User: The target is a helix-turn-helix domain protein from Alphaproteobacteria.

Target sequence: MGTPARHRVLPPPTARLLSRPEAAAYAGVSPTTFDRMMGDGFMPGPKKVYGRVLWDVRALDAAIDCLPGDGMSTEGVDTVSNDWD

Starting nanobody, numbered sequentially: QVQLQQSGGGLVQAGGSLRLSCAASGRTSRILQMGWFRQAPGKEREFVGGINLFEGTTTYADSVRGRFTISRDDAKATVYLQMNSLKPEDTAVYYCATSRKFRLVTDESDYDIWGQGTQVTVSS

Backbone model:
Amino acid sequence: MGTPARHRVLPPPTARLLSRPEAAAYAGVSPTTFDRMMGDGFMPGPKKVYGRVLWDVRALDAAIDCLPGDGMSTEGVDTVSNDWD
Amino acid sequence: QVQLQQSGGGLVQAGGSLRLSCAASGRTSRILQMGWFRQAPGKEREFVGGINLFEGTTTYADSVRGRFTISRDDAKATVYLQMNSLKPEDTAVYYCATSRKFRLVTDESDYDIWGQGTQVTVSS
Repeated sequence: MGTPARHRVLPPPTARLLSRPEAAAYAGVSPTTFDRMMGDGFMPGPKKVYGRVLWDVRALDAAIDCLPGDGMSTEGVDTVSNDWD
Repeated sequence: QVQLQQSGGGLVQAGGSLRLSCAASGRTSRILQMGWFRQAPGKEREFVGGINLFEGTTTYADSVRGRFTISRDDAKATVYLQMNSLKPEDTAVYYCATSRKFRLVTDESDYDIWGQGTQVTVSS
């Protein structure tokens, strides 16, 4: 069944428990990258709720907040652009 | 920077109890886990137990399960290790350490910042 007529134009999450694709999207990564982050210990594991496998948004927030503050590559100086932001 | 200050060690008779403290100071916003390790003379450092500071969940090494309990005081940014029913085999230098990983880890290489260590001696 397709989605309802309404489009998802950046709706805030109303659910505290997210599916794997939703949790990955919430963190701004692919589901494959999300799995790697879990395997490396940087993301929470799921809760099992009535046969469902779901992620707690608060746990995702805590994990994201604790990721290295300069999680982008820092090996080189920024040579892509002189525009600072 | 984060600093860890330990206290609470000492000498105790077998069967006794001690409580170790590990107080974090500085920029503690990057701490997600606190772990306790110990190193007996001539042995490698081993995991004792840990706590996820977000969920409050704890894990313990089999050798201390049921005897040691980890608790916390968030107002003081302090984690405690309550050690009961102490045995001479528990004699070691105890260390607390922090990790930024969310999933509980037991390998010392996953811990970033370490306390100074405190001696616990259990006499028979």

Reply: All structures and binding outcomes here are computed predictions, not measurements.

User: Would you expect M34->I to help this binder engage the target?

Reply: Yes, it is predicted to help, and it is kept. Neither side chain at this CDR1 position makes lasting target contact. The binder settles differently, so the benefit may be indirect.

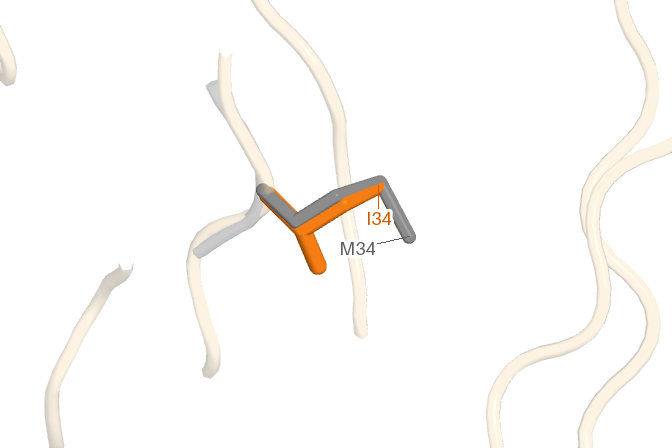
M34->I with the old binder overlaid on the new pose, old side chain gray and new orange, and no target residue (blue in other views) close enough to draw. The close-ups each come from a single predicted structure, whose polar contacts are dashed; the text counts only contacts that most of the models share.

User: Consider F54->V/K101->Y. Does it raise, lower, or preserve binding relative to the best design so far?

Reply: It lowers predicted binding and is dropped. In CDR2, the smaller valine keeps target A59 and A62 but loses R58. In CDR3, tyrosine still lies against target D40, G41 and F42, but lacks lysine's hydrogen bond to the D40 backbone. Either loss could matter.

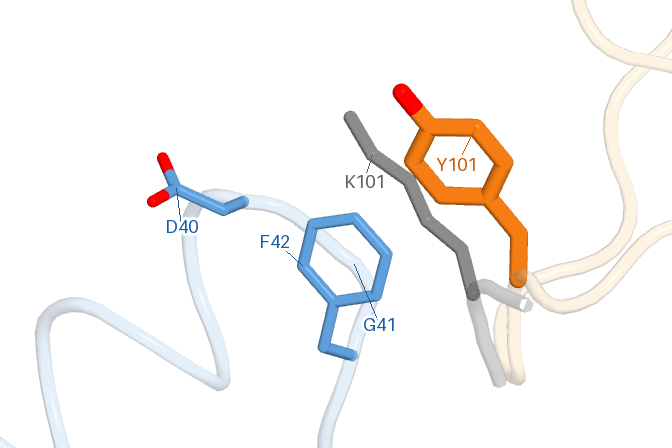
K101->Y beside target D40, G41 and F42.

User: What's L32->F/F54->V likely to do to binding?

Reply: Likely diminish it greatly, with no reliable pose predicted. Binder L32 in CDR1 and F54 normally cover a helical stretch of the target, including R58, A59, A62 and C66. Enlarging one while shrinking the other may spoil that fit.

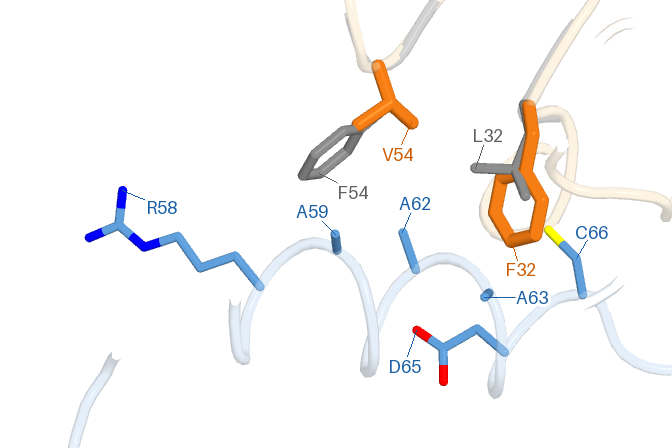
L32->F/F54->V overlaid on the earlier pose, near target R58, A59, A62 and C66.

User: Categorise R30->S/K101->Y: affinity-enhancing, affinity-reducing, or affinity-neutral.

Reply: Strongly affinity-reducing, by prediction. Binder R30 grazes target D65 and C66, while serine grazes only C66. Tyrosine again forfeits the hydrogen bond to target D40, and the binder moves. Removing positive charge near these aspartates might contribute.

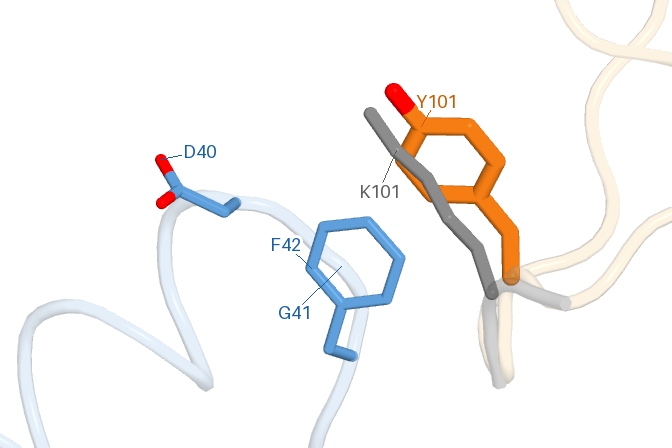
K101->Y against target D40, G41 and F42.

User: After N52->H/D107->S, does the binder bind the target more or less avidly?

Reply: More avidly, the prediction suggests, so both join I34 in the best design so far. Neither position, in CDR2 and CDR3 respectively, steadily touches the target before or after, and binder K101 loses its packing against target D40. The contacts don't explain the gain.

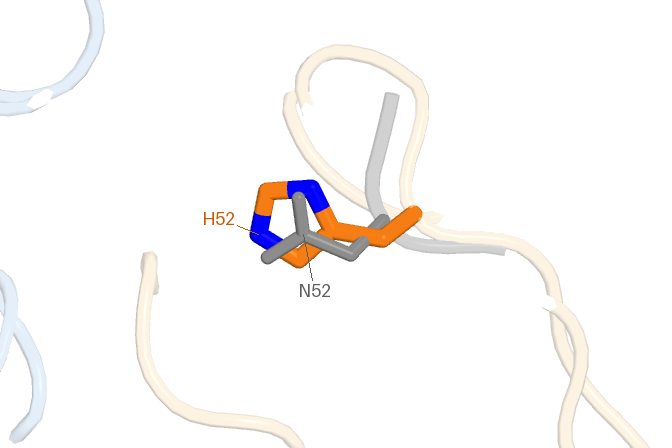
N52->H, with no target residue near enough to draw.

User: Comment on whether F102->W favours or disfavours binding.

Reply: It disfavours predicted binding. Tryptophan keeps this CDR3 residue's backbone hydrogen bond to target G41 and its contacts with P44, A59 and A63, and adds M43. A larger ring touching more of the target is not necessarily a better fit.

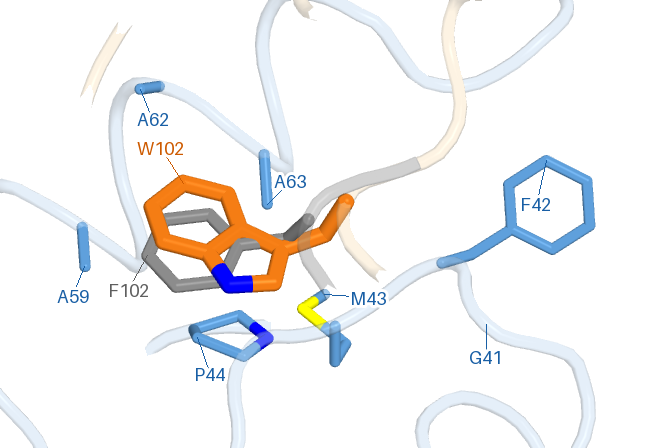
F102->W among target G41, M43, P44, A59 and A63.

User: Would you expect R30->H/L53->A/F54->W to help engagement?

Reply: No, it is expected to hinder it. Histidine loses a faint contact with target S81, and alanine gives up leucine's contact with target W84. Tryptophan covers target R58, A59 and A62 as phenylalanine does, and binder R100 gains target C66. No single replacement can be blamed.

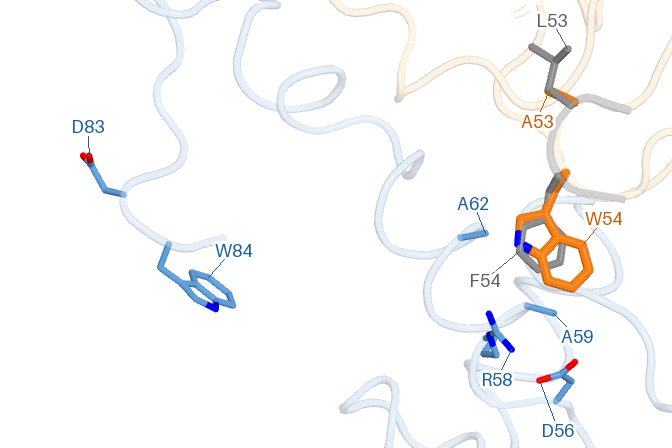
L53->A/F54->W near target R58, A59, A62 and W84.

User: Consider L53->M/F102->W. Does it raise, lower, or preserve binding?

Reply: It roughly preserves predicted binding and is not kept. Methionine loses target W84, while tryptophan again reaches target M43. Binder R30 gains a hydrogen bond to the target's D65 backbone, and binder R100 meets C66. Since tryptophan alone does worse, M53 seems to offset its cost.

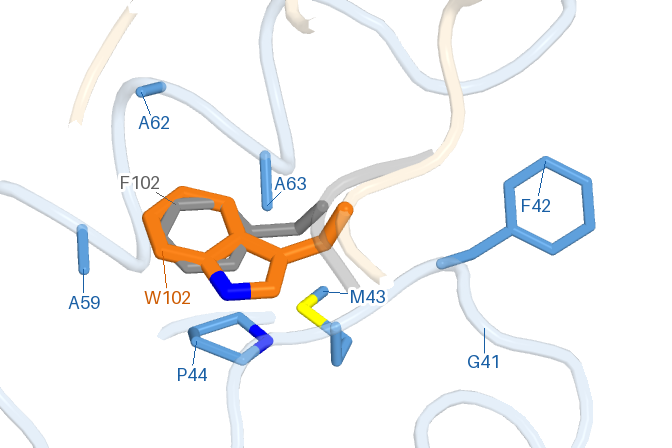
F102->W beside target G41, M43, P44, A59 and A63.

User: What's S29->T/I31->L/F102->P likely to do to binding?

Reply: Likely weaken it severely, and the modelled placement becomes uncertain. Binder S29 and I31 only skim the target, whereas F102 is central. Proline is the natural suspect, though untested alone, because it lacks both an aromatic ring and a backbone NH for hydrogen bonding.

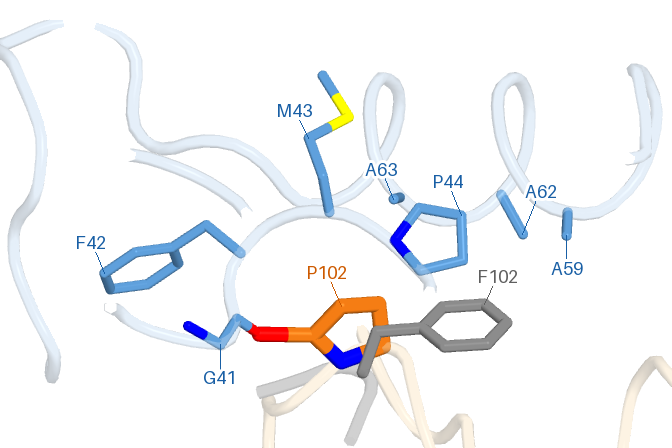
F102->P near target G41, P44, A59 and A63.

User: Categorise the effect of F54->Y/K101->G on affinity.

Reply: Sharply affinity-reducing in the prediction, with no dependable pose. Glycine removes the side chain lying against target G41 and F42 and may loosen CDR3. Tyrosine adds a hydroxyl to the ring that meets target A59 and A62. Their effects can't be separated.

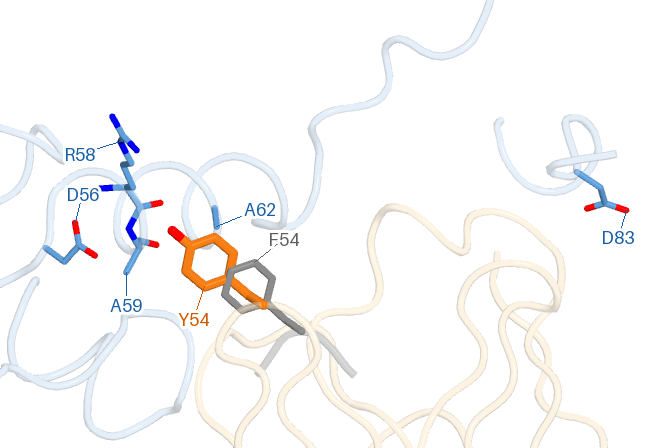
F54->Y near target R58, A59 and A62.

User: After S29->Y/F54->L/K101->D, does it bind more or less avidly?

Reply: Far less avidly, it is predicted, and no trustworthy pose emerges. Aspartate could be repelled by target D40, whose backbone the lysine hydrogen-bonds. Leucine also removes the ring on the target helix, and tyrosine adds bulk at the interface's edge.

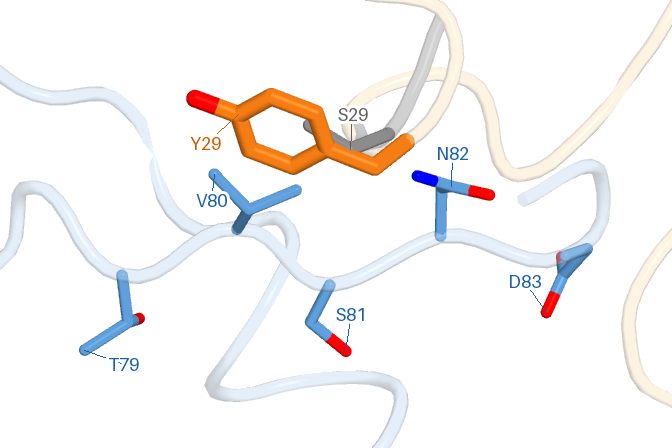
S29->Y overlaid on the earlier pose, near target residues T79 to D83.

User: Comment on whether D112->E favours or disfavours binding.

Reply: It does neither in the prediction, so D112 stays. This CDR3 position keeps its charge and has no steady target contact either way. Binder R100 picks up target C66 without evident benefit.

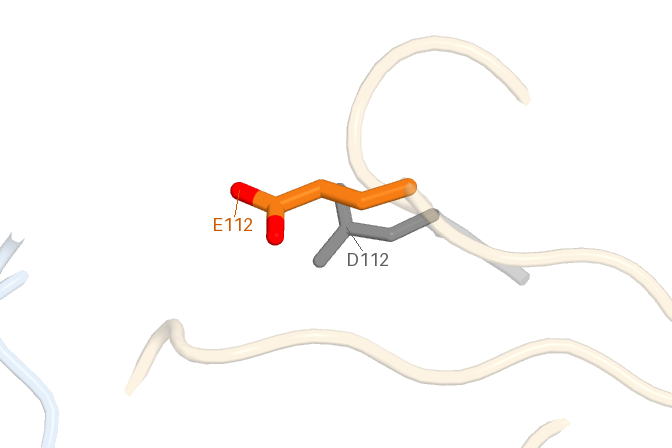
D112->E, with no target residue within drawing range.

User: Would you expect S29->W/L32->P/L53->E to help engagement?

Reply: No, predicted engagement is about the same, so it is set aside. Tryptophan loses serine's light touch on target C66, proline keeps leucine's contact there, and glutamate leaves target W84 to graze C66. As the binder repositions, its F102 gains target F42 and A62 but loses A59, and its K101 loses F42. These exchanges may cancel.

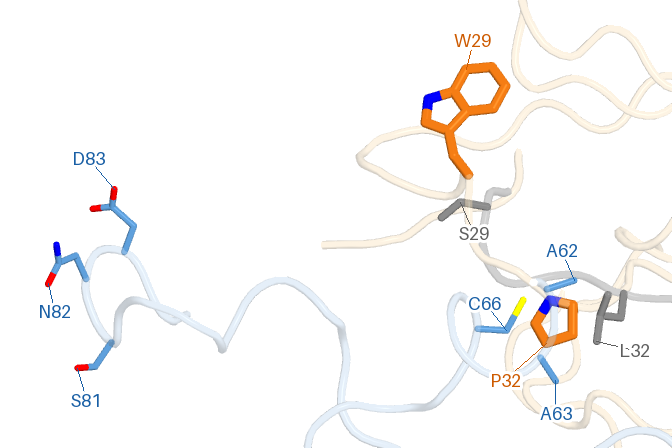
S29->W/L32->P near target A62, C66 and S81.

User: Consider S29->T/L53->V. Does it raise, lower, or preserve binding?

Reply: It roughly preserves predicted binding and is not adopted. Threonine slips away from target C66 and valine from target W84, suggesting that both contacts are dispensable.

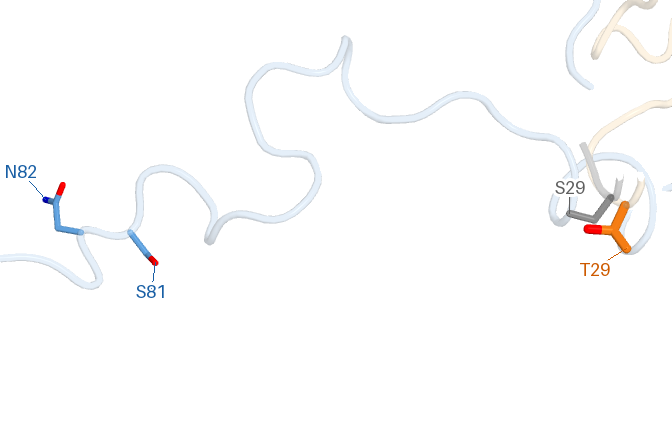
S29->T near target S81 and N82.

User: What's L53->M/K101->M/F102->W likely to do to binding?

Reply: Likely enhance it, and all three enter the best design so far. M53 loses target W84, W102 adds target M43, and binder R100 meets target C66 in an adjusted pose. M101 gives up the hydrogen bond to target D40 but still rests against G41 and F42. The other two together are neutral, so K101->M makes the difference in this setting. A flexible, nonpolar chain may suit that loop.

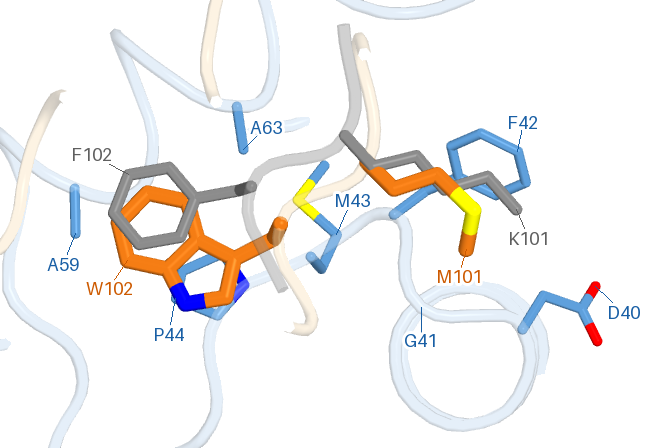
K101->M/F102->W beside target G41, F42, M43, P44, A59 and A63.

User: Categorise the effect of L32->E on affinity.

Reply: Heavily affinity-reducing, as modelled, leaving no credible pose. Leucine sits against target A62 and C66, and this lone replacement probably fails because burying a charge on that nonpolar patch is costly.

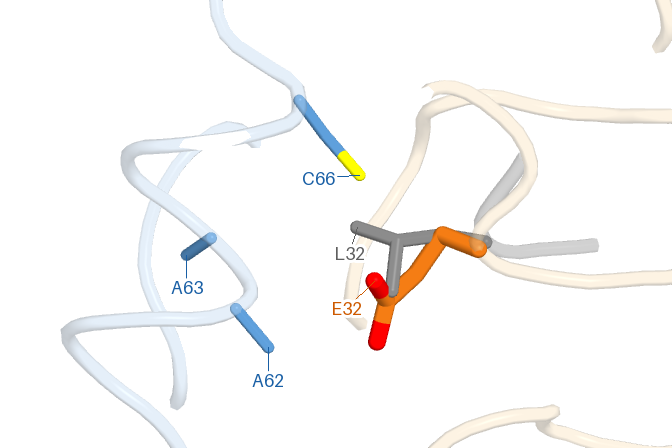
L32->E near target A62, A63 and C66.

User: After M101->E/R103->Q, does it bind more or less avidly?

Reply: Much less avidly by prediction, with the placement unresolved. Glutamate puts negative charge where methionine meets target G41 and F42, next to D40. Glutamine replaces the arginine that hydrogen-bonds to the target's G39 backbone and pairs backbones with G41. Either could disrupt the hold on this loop.

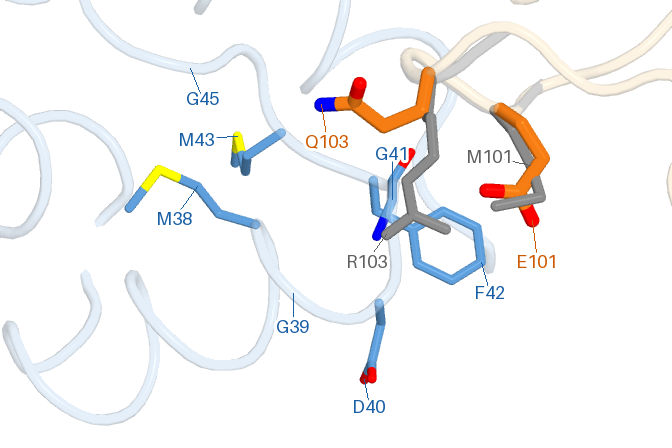
M101->E/R103->Q overlaid on the earlier pose, near target G39, D40, G41 and F42.

User: Comment on whether G26->Y/I31->G favours or disfavours binding.

Reply: It disfavours computed binding. Binder position 26 stays clear of the target, and glycine brushes target C66 as isoleucine does. The binder shifts, bringing its R100 onto target P68. Moving a glycine within CDR1 may alter the loop's shape.

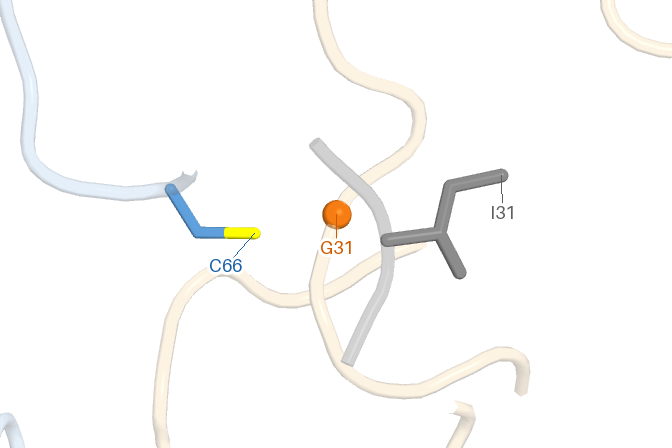
I31->G beside target C66.

User: Would you expect I31->H to help engagement?

Reply: No, it is predicted to hinder it. Histidine still brushes target C66, but binder R100 loses its contact there. Isoleucine may help position neighbouring residues.

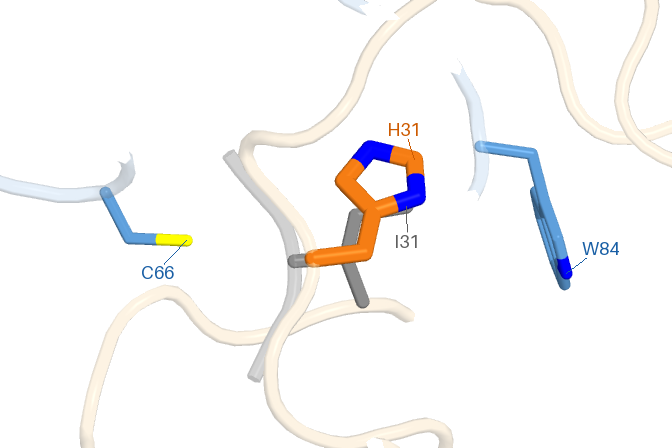
I31->H near target C66 and W84.

User: Which design comes out best, and what does this target want?

Reply: The best carries M34->I/N52->H/L53->M/K101->M/F102->W/D107->S. It is predicted to bind far better than the start, with moderate confidence in the interface.

Final sequence: QVQLQQSGGGLVQAGGSLRLSCAASGRTSRILQIGWFRQAPGKEREFVGGIHMFEGTTTYADSVRGRFTISRDDAKATVYLQMNSLKPEDTAVYYCATSRMWRLVTSESDYDIWGQGTQVTVSS

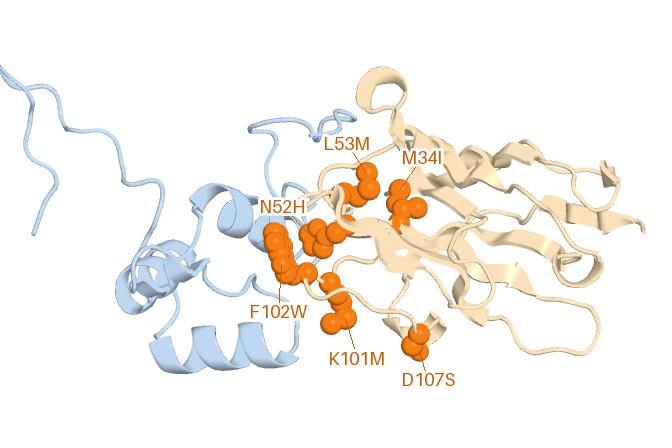
The final complex, target pale blue and binder pale orange, with changed side chains as orange spheres.

The predictions favour nonpolar cover for the target's helix, with binder L32 on A62 and C66, and F54 on R58, A59 and A62. Binder R100 adds contact with target C66 and a hydrogen bond to the L67 backbone.

At the target's loop, they favour methionine at binder 101 against G41 and F42, an aromatic at 102 spanning P44, A59 and A63, and arginine at 103 bonding to the G39 backbone. Both 102 and 103 pair backbones with target G41. Tryptophan at 102 features in a gain only alongside M53 and M101, while binder positions 29 and 53 appear tolerant.

They argue against glutamate at binder 32 and histidine at 31. On evidence from combined replacements only, they also disfavour replacing F54, proline at 102, glutamine at 103, and tyrosine, glycine or an acid at 101.